# Mutating an antibody Fv against a YdhG-like domain protein

The target is a YdhG-like domain-containing protein from Chloroflexota.

Target sequence: MNIDKFLENFSPKIQSLSNEVRRLILTTLPKAVEEIDISSNLIGYGITPGLKGTVFTLMPTKNHVTIGFYKGTELEDPHKLLTGTGKVHRHVKVKNIEQLSSFALINLVEEAVGAIKLRVECSMEK

Starting Fv, numbered sequentially along each chain: VH: EVQLVQSGAEVKKPGESLKISCKGSGYDLYLKFIGWVRQMPGKGLEWMGVIYLRNSDTRYSPSFQGQVTISADKSISTAYLQWSSLKASDTAMYYCARAARDDPSKSFVLVMDVWGKGTTVTVSS VL: QSVLTQPPSASGTPGQRVTISCSGSSSNIGSNNVYWYQQLPGTAPKLFIYRNDWASSGVPDRFSGSKSGTSASLAISGLRSEDEADYYCAAWDDSSGSQVFGTGTKVTVL

The two are predicted to dock like this:
Amino acid sequence: MNIDKFLENFSPKIQSLSNEVRRLILTTLPKAVEEIDISSNLIGYGITPGLKGTVFTLMPTKNHVTIGFYKGTELEDPHKLLTGTGKVHRHVKVKNIEQLSSFALINLVEEAVGAIKLRVECSMEK
Amino acid sequence: EVQLVQSGAEVKKPGESLKISCKGSGYDLYLKFIGWVRQMPGKGLEWMGVIYLRNSDTRYSPSFQGQVTISADKSISTAYLQWSSLKASDTAMYYCARAARDDPSKSFVLVMDVWGKGTTVTVSS
Amino acid sequence: QSVLTQPPSASGTPGQRVTISCSGSSSNIGSNNVYWYQQLPGTAPKLFIYRNDWASSGVPDRFSGSKSGTSASLAISGLRSEDEADYYCAAWDDSSGSQVFGTGTKVTVL
Repeated sequence: MNIDKFLENFSPKIQSLSNEVRRLILTTLPKAVEEIDISSNLIGYGITPGLKGTVFTLMPTKNHVTIGFYKGTELEDPHKLLTGTGKVHRHVKVKNIEQLSSFALINLVEEAVGAIKLRVECSMEK
Repeated sequence: EVQLVQSGAEVKKPGESLKISCKGSGYDLYLKFIGWVRQMPGKGLEWMGVIYLRNSDTRYSPSFQGQVTISADKSISTAYLQWSSLKASDTAMYYCARAARDDPSKSFVLVMDVWGKGTTVTVSS
Repeated sequence: QSVLTQPPSASGTPGQRVTISCSGSSSNIGSNNVYWYQQLPGTAPKLFIYRNDWASSGVPDRFSGSKSGTSASLAISGLRSEDEADYYCAAWDDSSGSQVFGTGTKVTVL
């Protein structure tokens, strides 16, 4: 299944917003492995296939697009954008295109990419 | 990390045209604003204007409206600053900077968080 | 053309507190957030403070910003030789439809 087919079942507004969120993620992590998880109704983005390399998730909903942050509990979040109650994962709800050019969200997304790079470097010290 | 690469120094004569560039190094500027700032020798910073690469929406400072052209080519992640006819008073350092919305509800309240190293333009006869 | 007014210079000895004022109007500082930029000699400006008093990533906590009415201030506590630079405030100006910079303050460490 390709990304366009995954998104086609959502409203035109959510399709458009999802593609803009996808663009933000791929501009920040340009070599991302992009994987559709049909059972979870989301797209995973990471440095390697599978959960261990995941940095972001993109989950379209009826009214917004949710950006998930793997190990979001460990990220610097000075603007308090992250929400969620899980032990590892956090997320941000995106309702409009203007949020994607905001300083707070851009820096949070860039912080998440920096964090995964550090984790990979440490694990390669074997 | 995000870096902005500006084109090299220019030595020009009055009346010549010039187009200088600002490119994201391994970074797509599509959803980003690029602002341009002039600094004349020994002087302070002057905001020239800004462009949103997604749709080329452009705003100029009143002092620079009609004096320069700000443009972009989003397919190569590049913004441009252009003069049709240079003057000696255009001798300055020109910075580009990535700009971002401070508040998503306000279109042009922007913070410039990543700066290029600048392009020196010298205009003399 | 609107501009924000700063003192042209400020100085202190190492360890002292230096404060830089930035005066504007209701159309800029009075209505919009203030940013502060540091420019070390021969380098590009760097964002130090945004949203009036938020330190940018990597900025030492001895730098702090504040805003009251149509004026803003940058304070440097525990002044160090590496703080010797030019400092510019900035804000959006609603009346001109542009961002405006302050006149700049050269900080000298004695």

All structures and binding outcomes described here are computed predictions, with no laboratory measurement behind them.

## 1. VH A100G

With VH A100G, in CDR-H3, predicted affinity increases. The alanine rests against target F103, whereas the glycine only grazes target S101 and F103. Elsewhere, VH Y52 now meets target S101, and VH D113 gains a hydrogen bond to target N107.

Removing a methyl group gives up a little nonpolar contact, but it also frees space and widens the range of backbone angles available. Either effect may let the surrounding loops settle better around the target. This mutant becomes the template, the design on which further mutations are made.

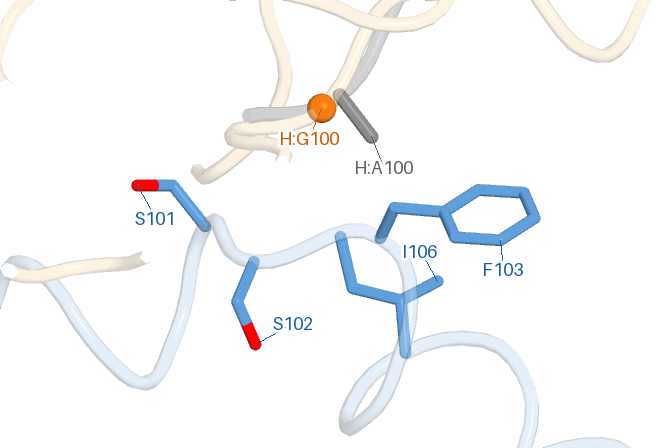
VH A100G near target S101, S102, F103 and I106, with the old side chain in gray, the new one in orange and target residues in blue. Only one of the repeated predictions is pictured each time, with dashes for its possible hydrogen bonds; the discussion ignores those that don't recur across predictions.

## 2. VH D28G/Y30F/Y52W

The mutant VH D28G/Y30F/Y52W is predicted to bind far more weakly than the template, and its position on the target becomes uncertain. In the template's CDR-H1, VH D28 forms a salt bridge with target R23 and touches target T27, while VH Y30 also lies against R23. VH Y52, in CDR-H2, contacts target S101.

Glycine cannot keep the salt bridge, phenylalanine lacks the tyrosine hydroxyl, and tryptophan needs more room. Any of these could matter, but their effects cannot be separated here. The template is unchanged.

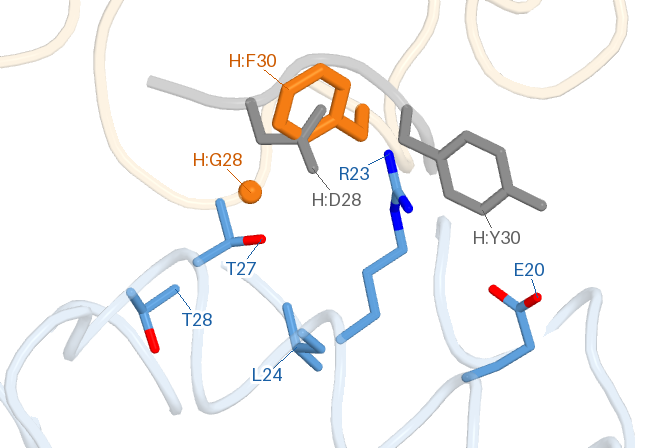
VH Y30F and D28G with target E20, R23, L24, T27 and T28.

## 3. VH Y27W/R101G/D113E

Predicted affinity decreases sharply for VH Y27W/R101G/D113E, which has no reliable modelled placement. In the template, VH Y27 of CDR-H1 hydrogen-bonds to target E110. In CDR-H3, VH D113 touches target F103 and hydrogen-bonds to target N107. VH R101 lies along target E98, S101 and S102, and its backbone pairs with that of target S101 and F103.

Glycine can still make backbone hydrogen bonds, but it offers no side chain and may loosen the loop. The other mutations alter the reach of polar groups, so the loss may well be shared. None is kept.

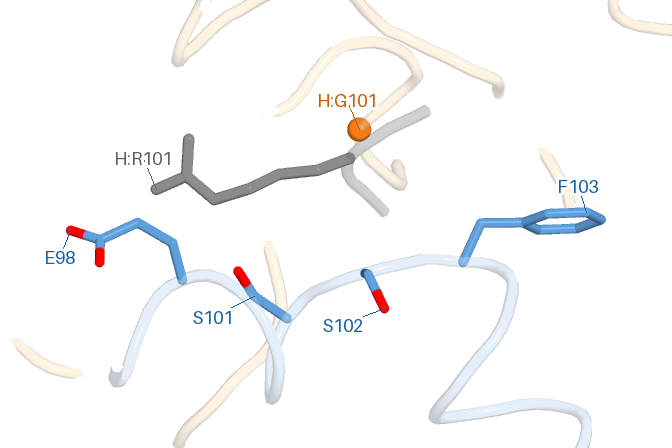
VH R101G with target E98, S101, S102 and F103, the mutant being laid onto the template's pose.

## 4. VH K32L

The modelled interaction gets stronger with VH K32L, in CDR-H1. Lysine contacts only target I106, while leucine also reaches target S101 and F103. F103 and I106 form a nonpolar helical surface, which probably suits a branched hydrocarbon better than a side chain whose charged tip needs water.

The neighbors adjust as well. VH R98 comes against target F103, and VH Y27 trades its hydrogen bond to target E110 for contact with target T27. The VH Y52 contact and VH D113 hydrogen bond gained with A100G both disappear, so the predicted gain does not need them. The template now carries VH K32L/A100G.

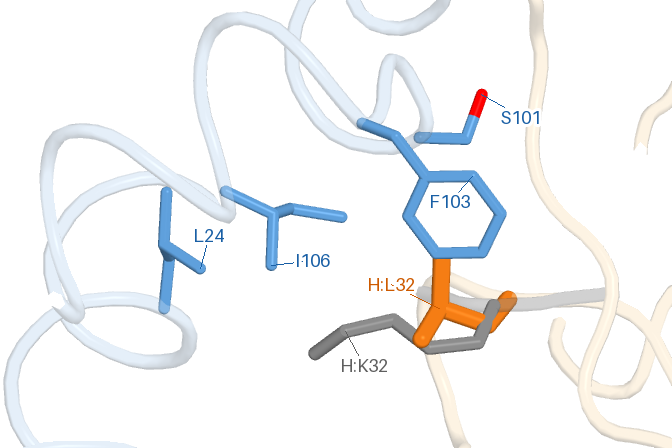
VH K32L beside target L24, S101, F103 and I106.

## 5. VH F33L

VH F33L, at the next position in CDR-H1, scores far below the template in the prediction. Both phenylalanine and leucine merely brush target S101, so direct contact does not explain the drop.

The visible change is in CDR-H3, where VH P104 loses touch with target E98 and Q99. One reading is that the aromatic ring supports the neighboring loop and leucine cannot fill that role. VH F33 stays.

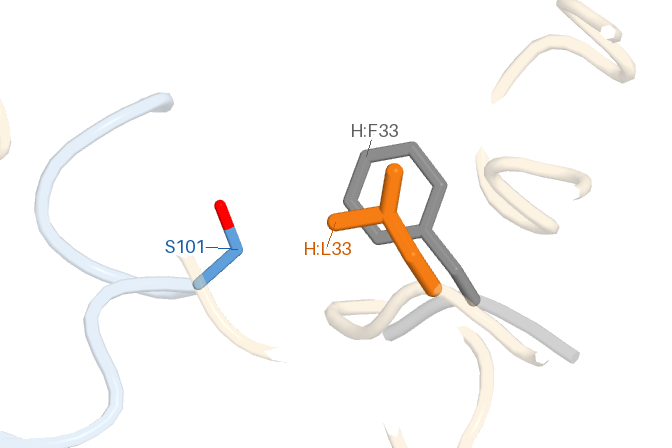
VH F33L and target S101.

## 6. VH Y30Q

The CDR-H1 mutation VH Y30Q is expected to hurt binding. Glutamine still lies against target R23, as tyrosine does. However, VH L32 and R98 both lose target F103, while VH L31 gains target R23 and L100, and VL L47 gains F103.

A flat aromatic ring is often a better partner for arginine than a flexible amide, and the exchange of contacts suggests that the Fv also sits a little differently. The template keeps its tyrosine.

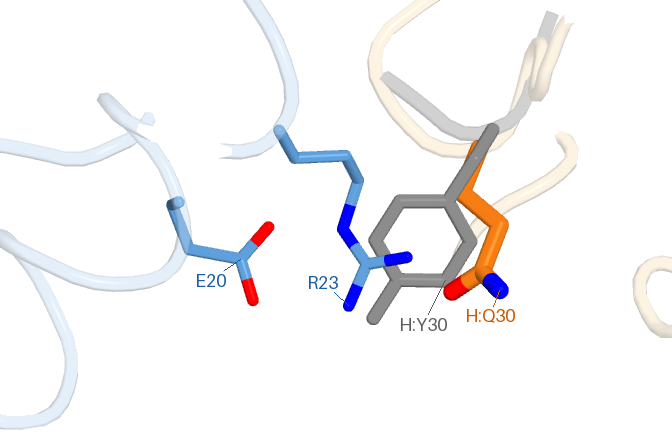
VH Y30Q next to target E20 and R23.

## 7. VH Y27P

For VH Y27P, predicted affinity decreases steeply, and the complex can no longer be modelled with confidence. The template's tyrosine, near the start of CDR-H1, leans on target T27.

Proline removes the aromatic ring, restricts the backbone and takes away an amide hydrogen. The cost may therefore extend to the shape of the loop that presents VH D28, Y30, L31 and L32. The mutation is dropped.

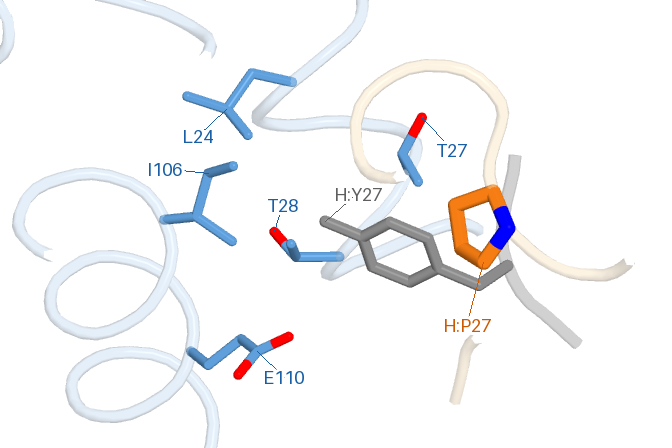
VH Y27P in the vicinity of target L24, T27, T28, I106 and E110.

## 8. VH L31I/A99N/D113T

The combination VH L31I/A99N/D113T is predicted to bind much more weakly, with no dependable binding geometry. In the template, VH L31 of CDR-H1 contacts target L24. In CDR-H3, VH D113 rests on target F103 and VH A99 only skims it.

Isoleucine and threonine both branch next to the backbone, and asparagine puts a larger, polar group in place of a methyl. Each could disturb the fit, and this mutant cannot show which does. The template stands.

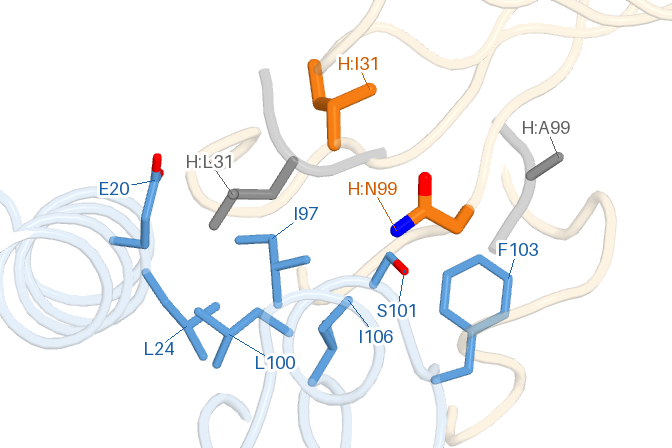
VH L31I and A99N with target E20, L24, I97, L100, S101, F103 and I106, the mutant being superposed on the template's pose.

## 9. VH L31F/R101I/P104V

VH L31F/R101I/P104V is predicted to bind more tightly than the template. Where VH L31 touches only target L24, phenylalanine spans target E20, R23, L24, I97 and L100, and its backbone hydrogen-bonds to target S101. The ring appears to fill a largely nonpolar site between helical segments.

In CDR-H3, VH I101 preserves the backbone pairing with target S101 and F103. It lacks arginine's additional hydrogen bond to S101, but keeps contact with target E98 and S101 and adds S102. VH V104 touches only target Q99, whereas the proline also reaches E98 and S102.

Around these sites, VH Y30 and Y52 gain hydrogen bonds to target E20 and S101, respectively, and VH S107 meets target E98. VH L32 loses target S101, and VH R98 loses its salt bridge with target E110. The phenylalanine is a plausible contributor, but the gain belongs to the mutations as a set, and all three enter the template.

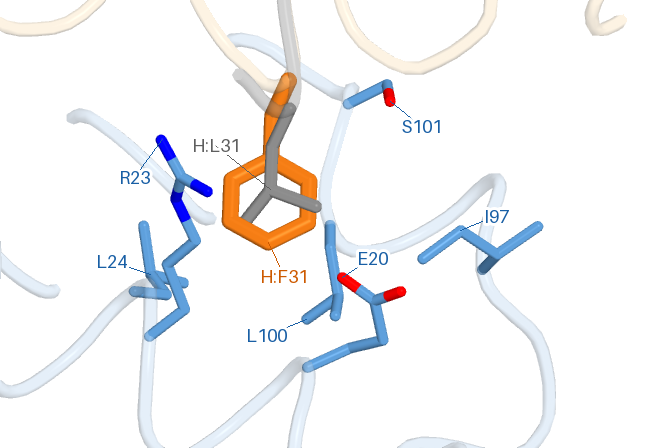
VH L31F among target E20, R23, L24, I97, L100 and S101.

## 10. VH F31V

With VH F31V, the modelled interaction gets much weaker and the Fv has no well-defined position on the target. Valine is probably too short to bridge target L24, I97 and L100 as the ring does.

Leucine is accommodated here in earlier templates, whereas both the valine mutant and the isoleucine-containing mutant fare poorly. This suggests that hydrophobicity alone is not enough, and that the site needs reach without branching next to the backbone. VH F31 is retained.

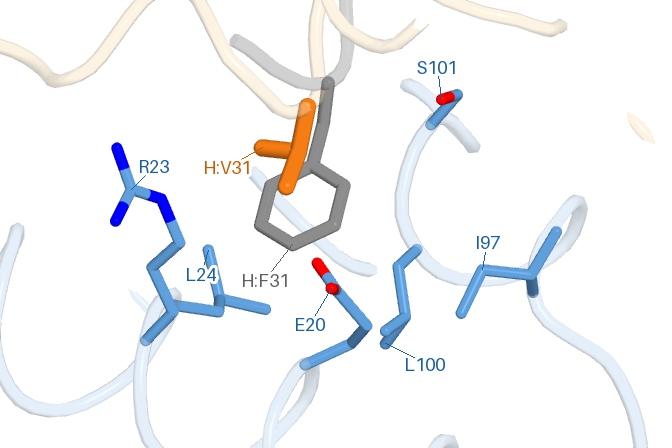
VH F31V with target E20, R23, L24, I97, L100 and S101.

## 11. VH R54K/V111W/D113A

A large decrease in predicted affinity follows VH R54K/V111W/D113A, and the resulting pose is unreliable. In the template, VH R54 of CDR-H2 forms a salt bridge with target E20 and lies against target I97. VH V111 and D113, in CDR-H3, both touch target F103.

Lysine keeps the charge but lacks arginine's broad, planar hydrogen-bonding group. Tryptophan may crowd F103, and alanine removes a carboxylate. Every mutant so far that alters VH D113 has fared badly, though always with other mutations present. The template remains as it is.

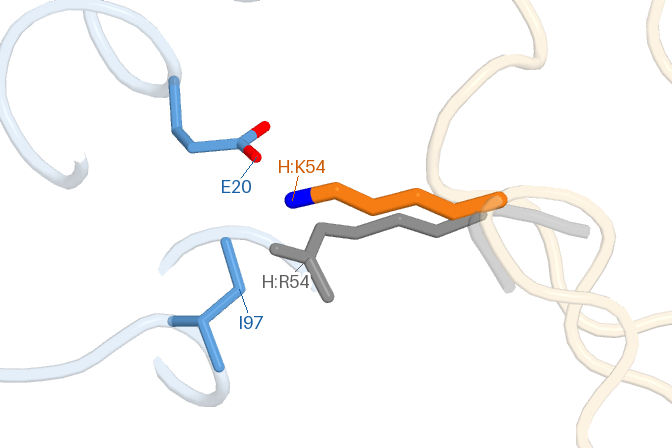
VH R54K with target E20 and I97, the mutant being overlaid on the template's pose.

## 12. VH D28E/G100Y and VL Y50W

Together, VH D28E/G100Y and VL Y50W are expected to hurt binding severely. VH E28 keeps the salt bridge with target R23 and the contact with target T27. VH Y100 reaches target F103 and I106. In the VL framework, where Y50 scarcely meets target H79, tryptophan engages both H79 and F103.

Meanwhile, VH L32 and R98 lose target F103, and VH I101 loses target S102. The added rings seem to displace existing partners, although no single mutation can be blamed. New contacts at a mutated site can thus accompany a poorer prediction overall. This mutant is set aside.

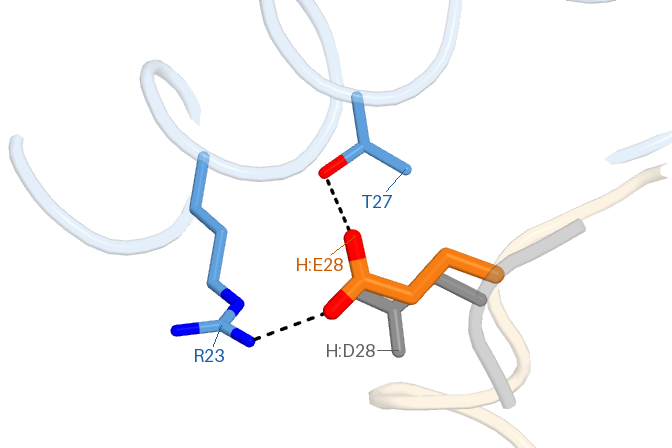
VH D28E beside target R23 and T27.

## 13. VH G100V

On its own, VH G100V is predicted to bind more weakly. Valine makes the contact with target F103 that glycine hardly achieves. VL Y50 also gains F103, and VH R98 recovers its salt bridge with target E110.

Yet VH L32 and R98 again lose F103, and VH I101 again loses target S102, just as in the mutant containing G100Y. Since glycine also outperforms alanine, a side chain here probably keeps its neighbors from approaching the target. The glycine stays.

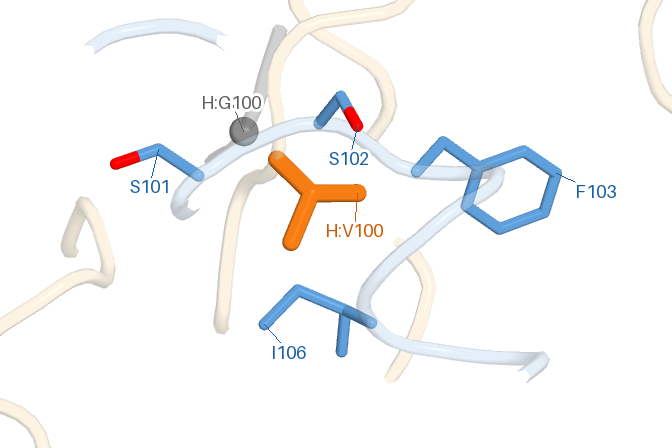
VH G100V near target S101, S102, F103 and I106.

## 14. VH D28R

Predicted affinity decreases with the CDR-H1 charge reversal VH D28R. Arginine still touches target T27, but the salt bridge with target R23 is gone, and like charges now lie close together. VH Y30 also loses its hydrogen bond to target E20, and VH I101 its contact with target S102.

The simplest inference is that target R23 favors an acidic partner. The template keeps VH D28.

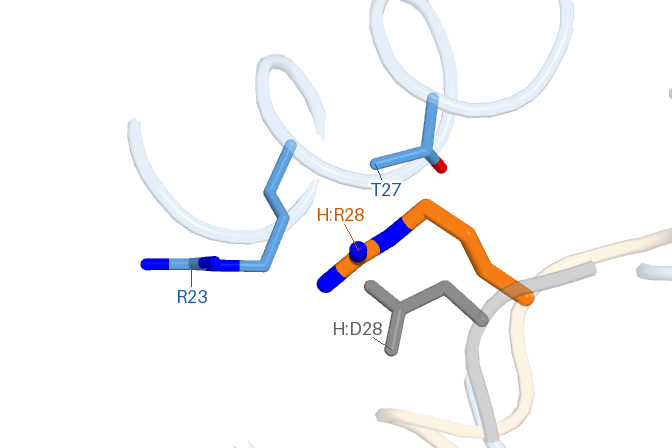
VH D28R with target R23 and T27.

## 15. VH L32F/I101L/L110D

In the prediction, VH L32F/I101L/L110D scores below the template. VH F32 keeps target I106 but loses F103, despite being larger than leucine. VH L101 maintains the backbone pairing and the contact with target S101, but gives up target E98 and S102. VH position 110, in CDR-H3, makes no lasting target contact with either side chain.

VH R98 exchanges target F103 for the E110 salt bridge, VH Y52 gains packing against target S101, and VH V104 replaces VH S107 at target E98. VL W54 loses target H79. Poorer shape matching at VH 32 or 101 is plausible, but an indirect effect of the new aspartate cannot be excluded. These mutations are not adopted.

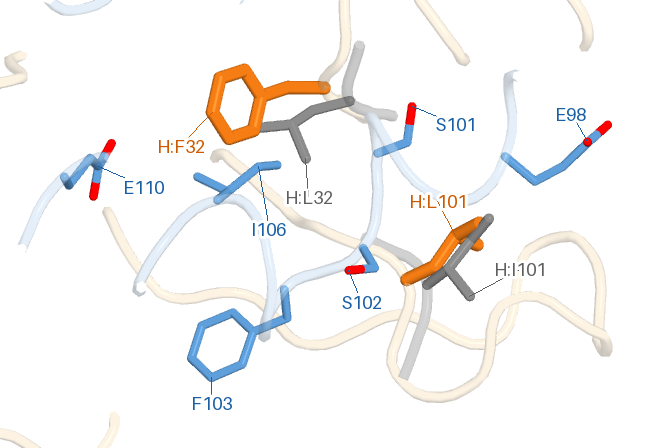
VH I101L and L32F with target E98, S101, S102, F103, I106 and E110.

## The best design and what the target favors

The best design is mutant 9, which carries VH L31F/K32L/A100G/R101I/P104V and an unchanged VL. It is predicted to bind far more tightly than the starting Fv, and its interface is modelled with confidence.

Final sequence: VH: EVQLVQSGAEVKKPGESLKISCKGSGYDLYFLFIGWVRQMPGKGLEWMGVIYLRNSDTRYSPSFQGQVTISADKSISTAYLQWSSLKASDTAMYYCARAGIDDVSKSFVLVMDVWGKGTTVTVSS VL: QSVLTQPPSASGTPGQRVTISCSGSSSNIGSNNVYWYQQLPGTAPKLFIYRNDWASSGVPDRFSGSKSGTSASLAISGLRSEDEADYYCAAWDDSSGSQVFGTGTKVTVL

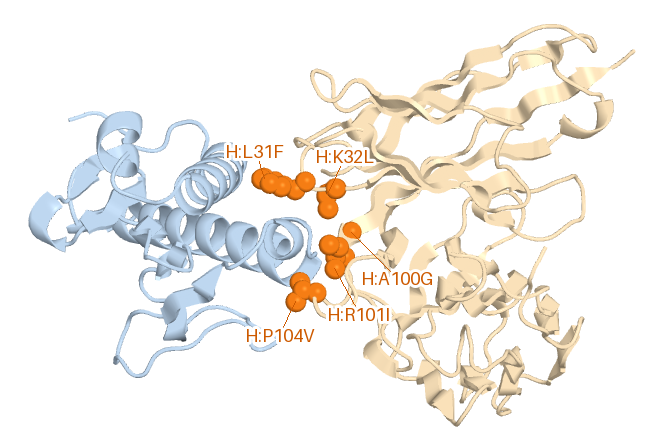
The final complex, with the target in pale blue, the Fv in pale orange and side chains that differ from the start as orange spheres.

The predictions favor a binder that covers two nonpolar patches. Target L24, I97 and L100 suit a large hydrophobic side chain, here VH F31. Target F103 and I106 suit leucine at VH 32, with VH R98, V111 and D113 also surrounding F103. Glycine at VH 100 appears to leave room for this arrangement, while the backbone of VH 101, an isoleucine in the best design, pairs with target S101 and F103.

At the edges, the models favor complementary polar groups: aspartate at VH 28 for target R23, and arginine at VH 54 and tyrosine at VH 30 for target E20. VH Y52 hydrogen-bonds to target S101, and VL R51 and W54 engage the target loop at H79.

The predictions argue against added bulk at VH 100, a short branched residue at VH 31, positive charge at VH 28 and proline at VH 27. They also favor keeping the aromatic rings at VH 30 and 33, even though VH F33 has almost no direct contact with the target.